# Designing an antibody Fv against a putative phosphohistidine phosphatase

Target, a putative phosphohistidine phosphatase from Actinomycetes: MPTLLLIRHAKSVWPHDEPDDQRRDLAPRGRRQAPEVGRWLHGSGLAPALAVVSPATRAQKTWELIAPELDAEVEVRTEPAAYAFSGEQIIDLVRALPADVECAAIVGHNPALEELAELLTGESVRLVTSALAVVQVPEFATAGDGGGTLRSAGRPASEDLQLRPF

Starting Fv, numbered sequentially along each chain: VH: QVQLLESGAELARPGASVKLSCKASGYTFRLSSMQWVRQRPGQGLEWIGAIFPRNGKTRYSQKFKGKATLTADTSSSTASMQLSSLASEDSAVYYCARGSRIMGYWGQGTSVTVSS VL: DIQMTQSPSSLSASLGGKVTITCKANQDIEDDVAWYQHKPGKGPRLLIYYNANLASGISSRFSGSGSGRDYSFSISNLEPEDAATYYCLQYMITTLTFGGGTKLEIK

A model of the two together, with the target as the first chain:
Amino acid sequence: MPTLLLIRHAKSVWPHDEPDDQRRDLAPRGRRQAPEVGRWLHGSGLAPALAVVSPATRAQKTWELIAPELDAEVEVRTEPAAYAFSGEQIIDLVRALPADVECAAIVGHNPALEELAELLTGESVRLVTSALAVVQVPEFATAGDGGGTLRSAGRPASEDLQLRPF
Amino acid sequence: QVQLLESGAELARPGASVKLSCKASGYTFRLSSMQWVRQRPGQGLEWIGAIFPRNGKTRYSQKFKGKATLTADTSSSTASMQLSSLASEDSAVYYCARGSRIMGYWGQGTSVTVSS
Amino acid sequence: DIQMTQSPSSLSASLGGKVTITCKANQDIEDDVAWYQHKPGKGPRLLIYYNANLASGISSRFSGSGSGRDYSFSISNLEPEDAATYYCLQYMITTLTFGGGTKLEIK
């Protein structure tokens, strides 16, 4: 059963001189919190083999701060489809993930990630900035058809982000 | 094209119940939450609750627990809300809206009038 | 439930002008705020989500800003069709909350 990591980008800024949402950069808090995600993934044995990252600057920068903490080689794909704001816009991206990947990450945005988590698991999920959901699915190709399980969700420092033993 | 078609206006007596419906088209009904919102005359919007049609799980505003009951029928792509123990303060326009949290598509509204 | 305090409750402005509406949450809502326009006889319309993202098809005359507990919404270069009631919505937790609304009149 492959694992899907749904990672909401870290805290971002709205600078007065940046009119384009896609180019918004990380805030100081976001730059502090993003590495914590990577350290948590490393410590939990959940380093993904593939990361699909939204082209938005805040998502790219979030992944750039996560990746050094993983101590693993991760294939990174920048996918325009991950710059999505509904779960229906992003589910086909999940269904297209390679069948031989045991753990994949999507770095993206709300409400798309929260909607996707609900679609996959049937559970309502809160994903604040720098939070993640750990989801297991029977297969990527049939994601959303049932059988998805929420293993954990929250920020790395949250007691809510505790994995249960298999 | 996403469309939400709500049922027609309701006139009810105090203490009665009504059931409002919202028929959806233009998207996969079972895979997206349906929200319910009301507006009393001269008042603002109030969130009532939501349902995820595939598994029937619901969330309610604390104010509307016991007042509203949400259901969904995936075979007919129809979400429904039953309002019970109606009182004059339940007279309002009721909207359905699609989305897990962001309500991007809305019905036209159903008027409910409670009078003695 | 999270409380949203929206102000002002009403305002009047001239064509071509600019208005700003504020919402304050009783706790940090992590930029999970949306702004809606509502006109009589129609369903509400999503304008802004996640604090500052324009919804599909929405003019850049609408904008959002803020952080933490304090959020603002602005309309620039006012047009006659902007006369409406505007609402903030928090969606940081699964029980959603609208602000009290702001009625905008164009004079």

Nothing here was made or tested; all structures and binding effects are predictions.

## Mutant 1

The first mutant had leucine in place of VH Phe52 (CDR-H2) and phenylalanine in place of VL Ala52 (CDR-L2). Neither original residue had known contacts, because the starting design could not be placed reliably on the target. The mutant came out behind in the prediction, its position equally uncertain.

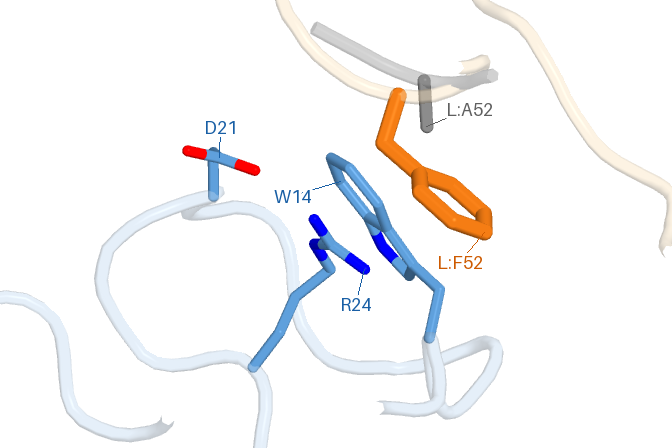
Phenylalanine in place of VL Ala52 near target Trp14, Asp21 and Arg24, with the old side chain gray, the new orange and target residues blue. The close-ups each come from a single predicted structure, whose polar contacts are dashed; the discussion ignores those that don't recur across predictions.

## Mutant 2

Glycine in place of VH Arg54 (CDR-H2) and asparagine in place of VL Asp32 (CDR-L1) removed two charges with no established partners. This pair also finished behind the starting design, with no dependable binding mode to explain why.

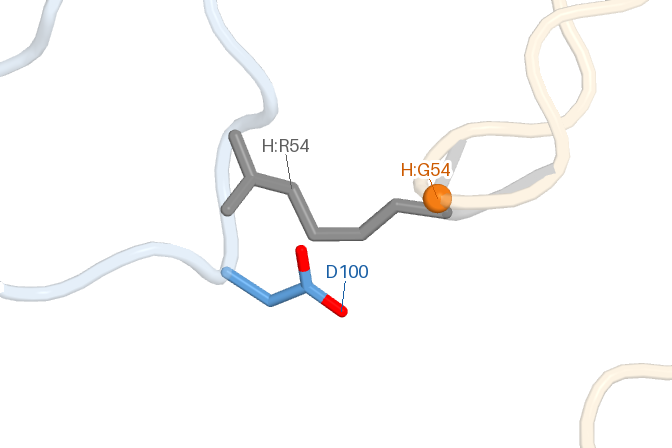
Glycine in place of VH Arg54 near target Asp100, with the old binder superimposed on the new pose.

## Mutant 3

Next came lysine in place of VL Tyr50 (CDR-L2) and valine in place of VL Ile93 (CDR-L3), both without defined contacts. The prediction put the mutant behind and left its placement unresolved. The starting design remained the current lead.

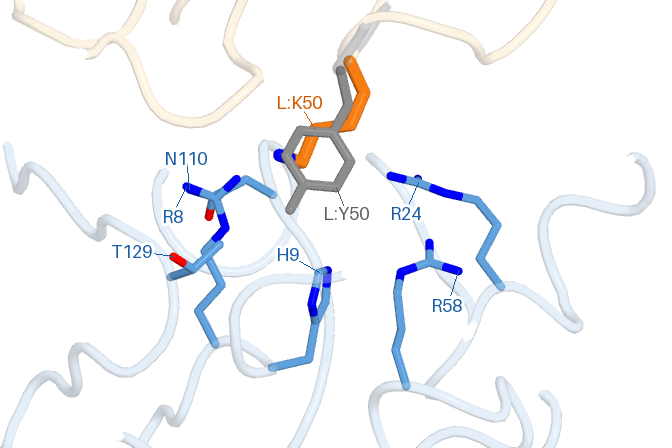
Lysine in place of VL Tyr50 near target Arg8, His9 and Asn110.

## Mutant 4

Three aromatic rings entered at positions without known contacts: tyrosine in place of VH Leu31 (CDR-H1), and phenylalanine in place of both VL Ala52 and VL Met92 (CDR-L3). The mutant came out far ahead in the prediction and became the current lead.

VH Tyr31 lay against target Glu88 and Leu119 and hydrogen-bonded to Arg95. VL Phe52 rested on target Trp14, Pro15 and Arg24, while the VL Phe92 backbone hydrogen-bonded to target Arg126. The broad rings probably anchored separate patches, though no single change could be credited.

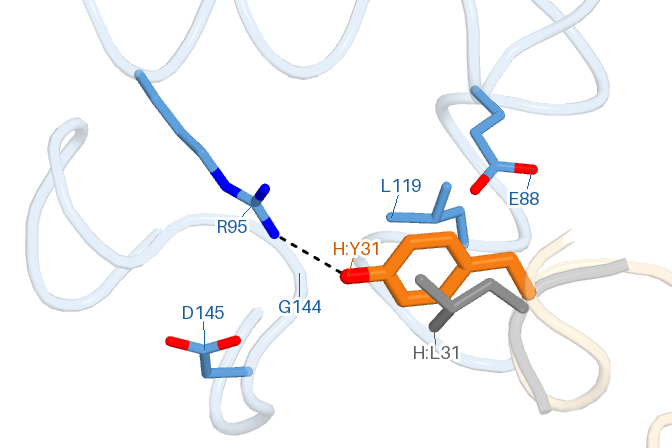
Tyrosine in place of VH Leu31 near target Glu88, Arg95 and Leu119.

## Mutant 5

This mutant had tyrosine in place of VH Phe52, which lay against target Glu118 and Gly122, and arginine in place of VL Ile93, which had no consistent contact. It fell far behind in the prediction. VH Tyr52 retained only target Glu118, and VL Arg93 found no steady partner. Either the added hydroxyl or the new charge may have been responsible.

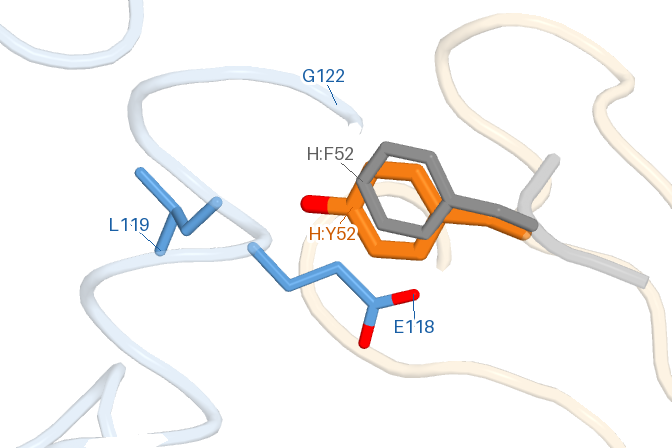
Tyrosine in place of VH Phe52 near target Glu118, Leu119 and Gly122.

## Mutant 6

Tyrosine in place of VH Arg98 (CDR-H3) accompanied leucine in place of VL Phe92. The arginine had grazed target Glu88, and the phenylalanine's backbone had bonded to target Arg126. The prediction left the pair far behind, without a reliable placement. Losing a positive charge near an acidic surface, or losing the ring, could have been costly.

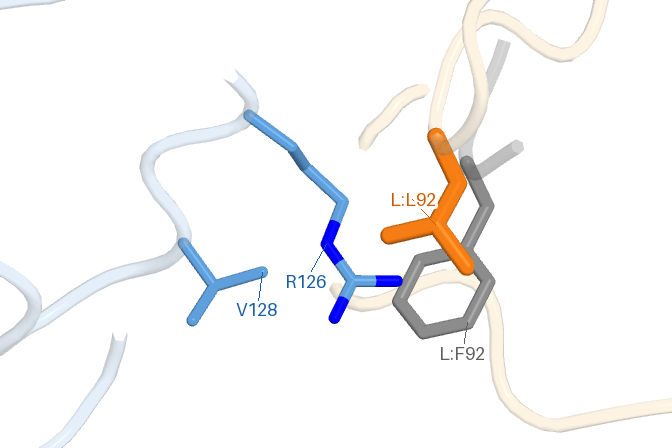
Leucine in place of VL Phe92 near target Arg126 and Val128.

## Mutant 7

Two hydrophobic side chains shrank, with leucine in place of VH Phe52 and alanine in place of VH Ile102 (CDR-H3). The former residue had covered target Glu118 and Gly122, the latter target Pro111. Far behind in the prediction, the mutant had no well-defined binding mode, perhaps because the smaller groups left gaps.

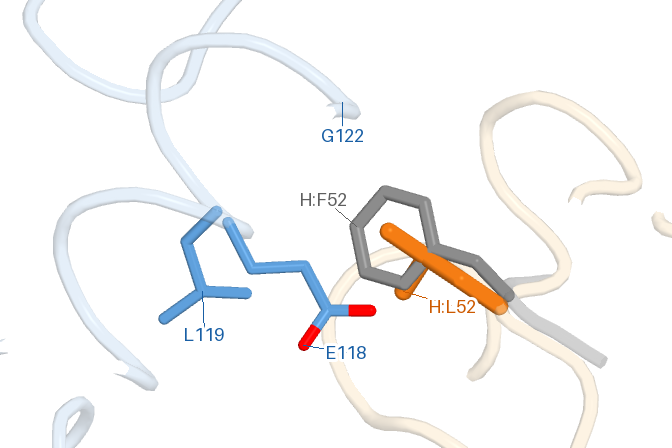
Leucine in place of VH Phe52 near target Glu118, Leu119 and Gly122.

## Mutant 8

The sole change was alanine in place of VH Ser100 (CDR-H3), which sat against target Glu115 and hydrogen-bonded to Glu118. It came out behind in the prediction. Alanine only brushed these helical glutamates, suggesting that the serine hydroxyl was useful beside their carboxylates.

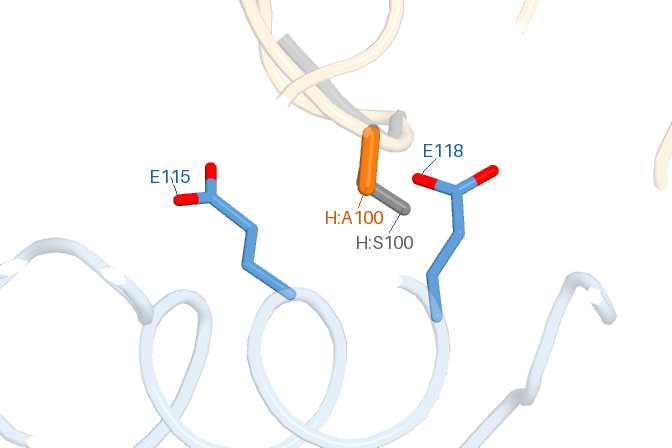
Alanine in place of VH Ser100 near target Glu115 and Glu118.

## Mutant 9

Lysine in place of VH Asn55 (CDR-H2) removed an amide that hydrogen-bonded to the backbone of target Gly122. This one change put the mutant far behind in the prediction and made its placement uncertain. A long, charged side chain probably fitted poorly against that target loop.

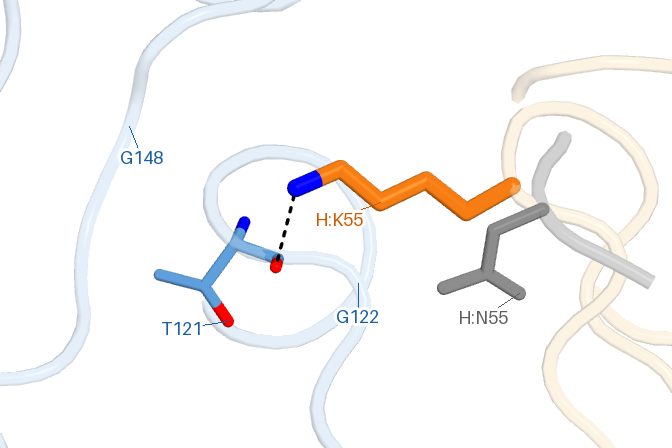
Lysine in place of VH Asn55 near target Thr121, Gly122 and Gly148.

## Mutant 10

CDR-L2 received proline in place of VL Tyr50 and aspartate in place of VL Asn51. The tyrosine had contacted target Arg8, Asn110 and Pro111 and hydrogen-bonded to Glu114; the asparagine had skimmed target Trp14. The pair came out ahead in the prediction and became the current lead.

VL Pro50 still met target Asn110 and Pro111. VL Asp51 formed a salt bridge with target Arg8, hydrogen-bonded to His9 and used its backbone to bond to Arg24. VL Asp32 also paired with target Arg8. Plausibly, the compact proline made room for carboxylates to reach this basic patch.

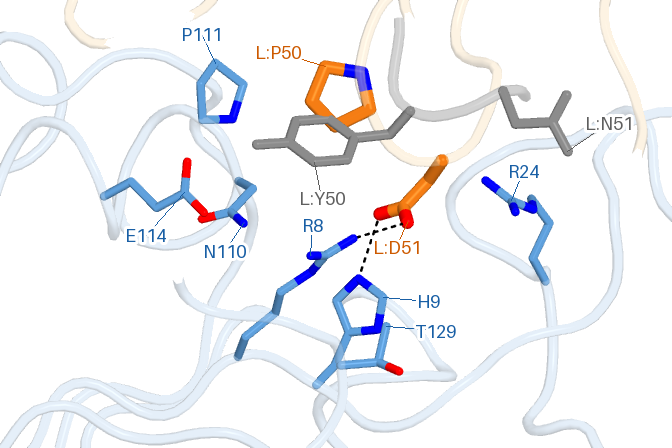
Proline in place of VL Tyr50 and aspartate in place of VL Asn51 near target Arg8, His9, Arg24, Asn110 and Pro111.

## Mutant 11

With leucine in place of VH Ser100, a hydrophobic group replaced the residue touching target Glu115 and bonded to Glu118. The mutant ended behind the current lead in the prediction. Leucine pressed against target Glu114 and Glu115, but that contact apparently did not compensate for the lost hydrogen bond.

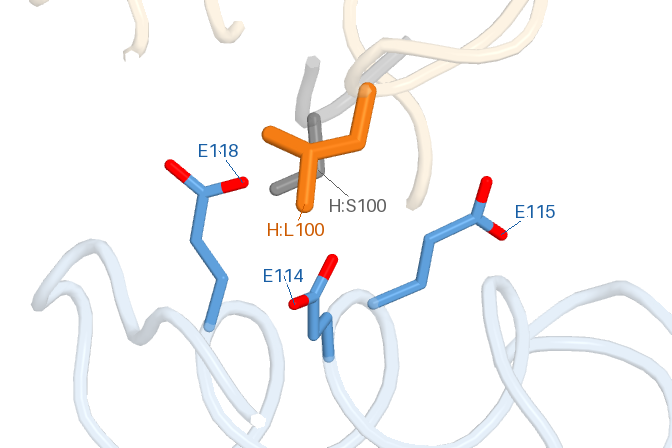
Leucine in place of VH Ser100 near target Glu114, Glu115 and Glu118.

## Mutant 12

CDR-L1 took tyrosine in place of VL Glu30 and serine in place of VL Asp32. The glutamate had formed salt bridges with target Arg29 and Arg155 and touched Val128; the aspartate had paired with target Arg8. The prediction put this mutant ahead, making it the current lead.

VL Tyr30 lay against target Asp160 and Leu161, hydrogen-bonding to the former, and VL Ser32 touched and hydrogen-bonded to target Arg126. VH Lys57 gained a salt bridge with target Glu123, and VH Arg101 traded its bridge with target Glu114 for hydrogen bonds to Ser124. VH Asn55 lost its bond to target Gly122. The new fit seemingly outweighed the lost salt bridges, which often contribute little when exposed to water.

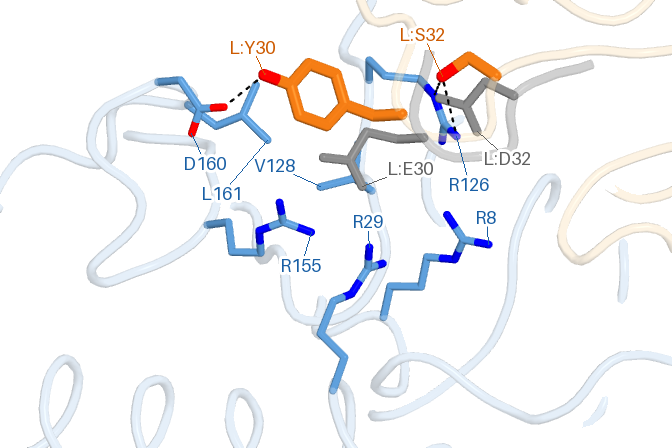
Tyrosine in place of VL Glu30 and serine in place of VL Asp32 near target Arg8, Arg29, Arg126, Asp160 and Leu161.

## Mutant 13

Tyrosine in place of VL Asp51 removed the partner of target Arg8, while alanine in place of VL Phe52 removed the ring against target Trp14. The mutant dropped far behind in the prediction and could not be positioned reliably. At least one of these neighboring contacts was probably an anchor.

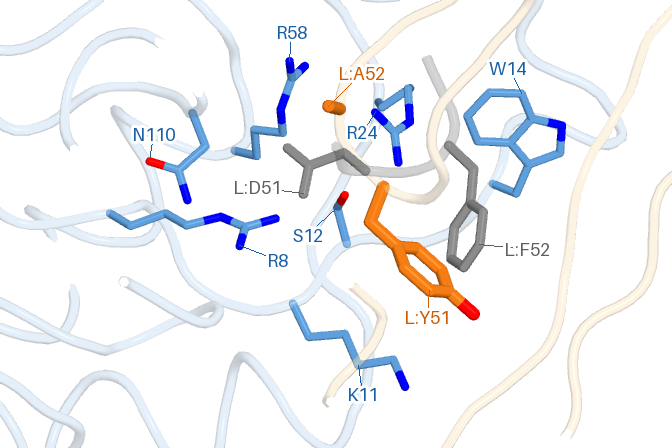
Tyrosine in place of VL Asp51 and alanine in place of VL Phe52 near target Arg8, Trp14 and Arg24.

## Mutant 14

This mutant carried leucine in place of both VH Phe52, which covered target Glu118 and Gly122, and VL Tyr91 (CDR-L3), which lay along target Arg126. It came out far behind in the prediction, with no settled orientation. Leucine may have been a poor substitute for a flat ring at either site.

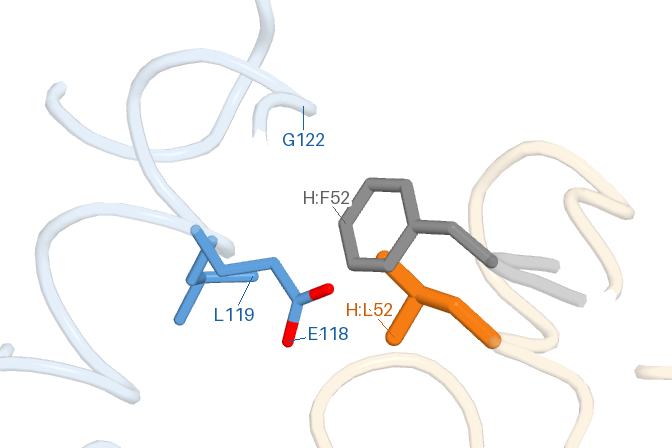
Leucine in place of VH Phe52 near target Glu118, Leu119 and Gly122.

## Mutant 15

Leucine in place of VH Phe52 and alanine in place of VH Ile102 were tried on the current lead, where the phenylalanine still met target Glu118 and Gly122 but the isoleucine lacked steady contact. Again the prediction placed the pair far behind, with an uncertain binding mode. Suspicion fell on losing the ring, although the isoleucine might have supported its own loop.

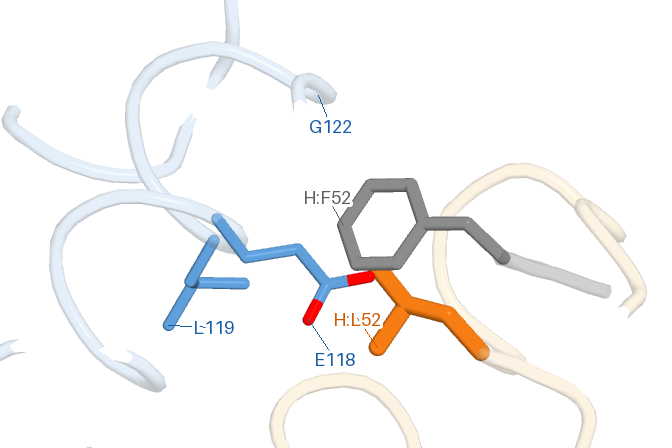
Leucine in place of VH Phe52 beside target Glu118, Leu119 and Gly122.

## Mutant 16

Asparagine in place of VH Ser100 enlarged a residue that now only lightly touched target Glu114, Glu118 and Ser124. The mutant came out behind in the prediction.

Asparagine contacted target Glu115 and hydrogen-bonded to Glu118. However, VH Arg101 lost its bond to the target Ser124 backbone and its contact with Val125, and VL Ser32 no longer nestled against target Arg126. With alanine and leucine also behind, the position appeared to need both small size and polarity.

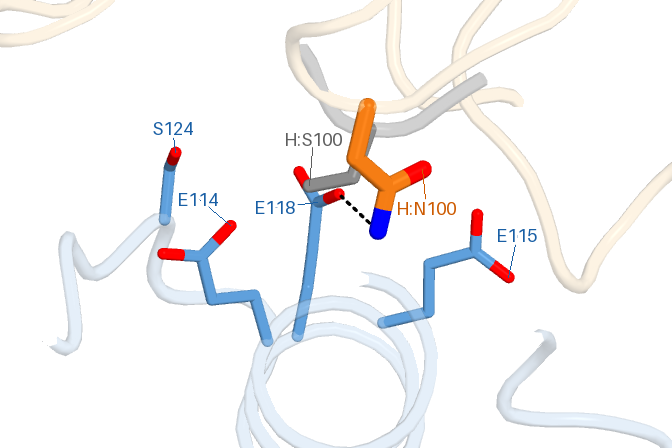
Asparagine in place of VH Ser100 near target Glu114, Glu115, Glu118 and Ser124.

## Mutant 17

Aspartate in place of VL Thr94 (CDR-L3) added a charge at a position that just reached target Ser124. It came out ahead in the prediction and became the current lead.

The aspartate made the same faint contact, while VH Ile102 regained target Pro111. VH Arg101 and VL Ser32 lost the same contacts as in mutant 16, so those losses could not alone account for that result. The contacts did not clearly explain this gain.

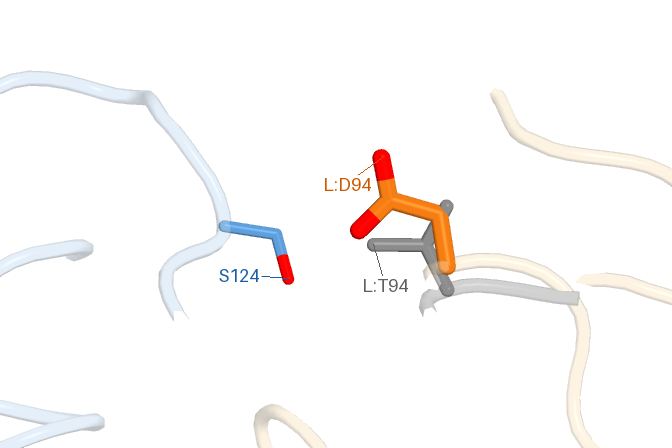
Aspartate in place of VL Thr94 near target Ser124.

## What the target wants from a binder

Mutant 17, combining the changes from mutants 4, 10, 12 and 17, was the best design. It finished far ahead of the start in the prediction, with a confidently modelled interface.

Final sequence: VH: QVQLLESGAELARPGASVKLSCKASGYTFRYSSMQWVRQRPGQGLEWIGAIFPRNGKTRYSQKFKGKATLTADTSSSTASMQLSSLASEDSAVYYCARGSRIMGYWGQGTSVTVSS VL: DIQMTQSPSSLSASLGGKVTITCKANQDIYDSVAWYQHKPGKGPRLLIYPDFNLASGISSRFSGSGSGRDYSFSISNLEPEDAATYYCLQYFIDTLTFGGGTKLEIK

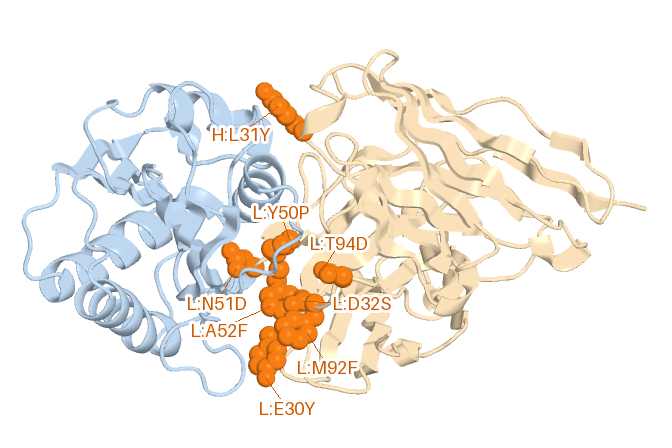
The final complex, with the target pale blue, the binder pale orange and side chains differing from the start as orange spheres.

The predictions favored aromatic rings across the interface: VH Tyr31 at target Glu88, Arg95 and Leu119; VH Phe52 at target Glu118 and Gly122; VL Phe52 at target Trp14 and Pro15; VL Tyr30 at target Asp160 and Leu161; and VL Tyr91 and Phe92 at target Arg126. These were tested only in combinations.

Polar positions were best matched to their local surface. The target's basic patch at Arg8 and Arg58 suited an acidic VL Asp51 beside a compact VL Pro50. Its acidic helix suited a basic VH Arg98 at Glu115 and a small, polar VH Ser100 at Glu118. VL Ser32 supplied a hydrogen bond to target Arg126, and aspartate was preferred at VL 94 for unclear reasons.

The predictions argued against lysine in place of VH Asn55, against alanine, leucine or asparagine in place of VH Ser100, and against every tested combination that replaced VH Phe52 or stripped away the acid and ring at VL 51 and 52.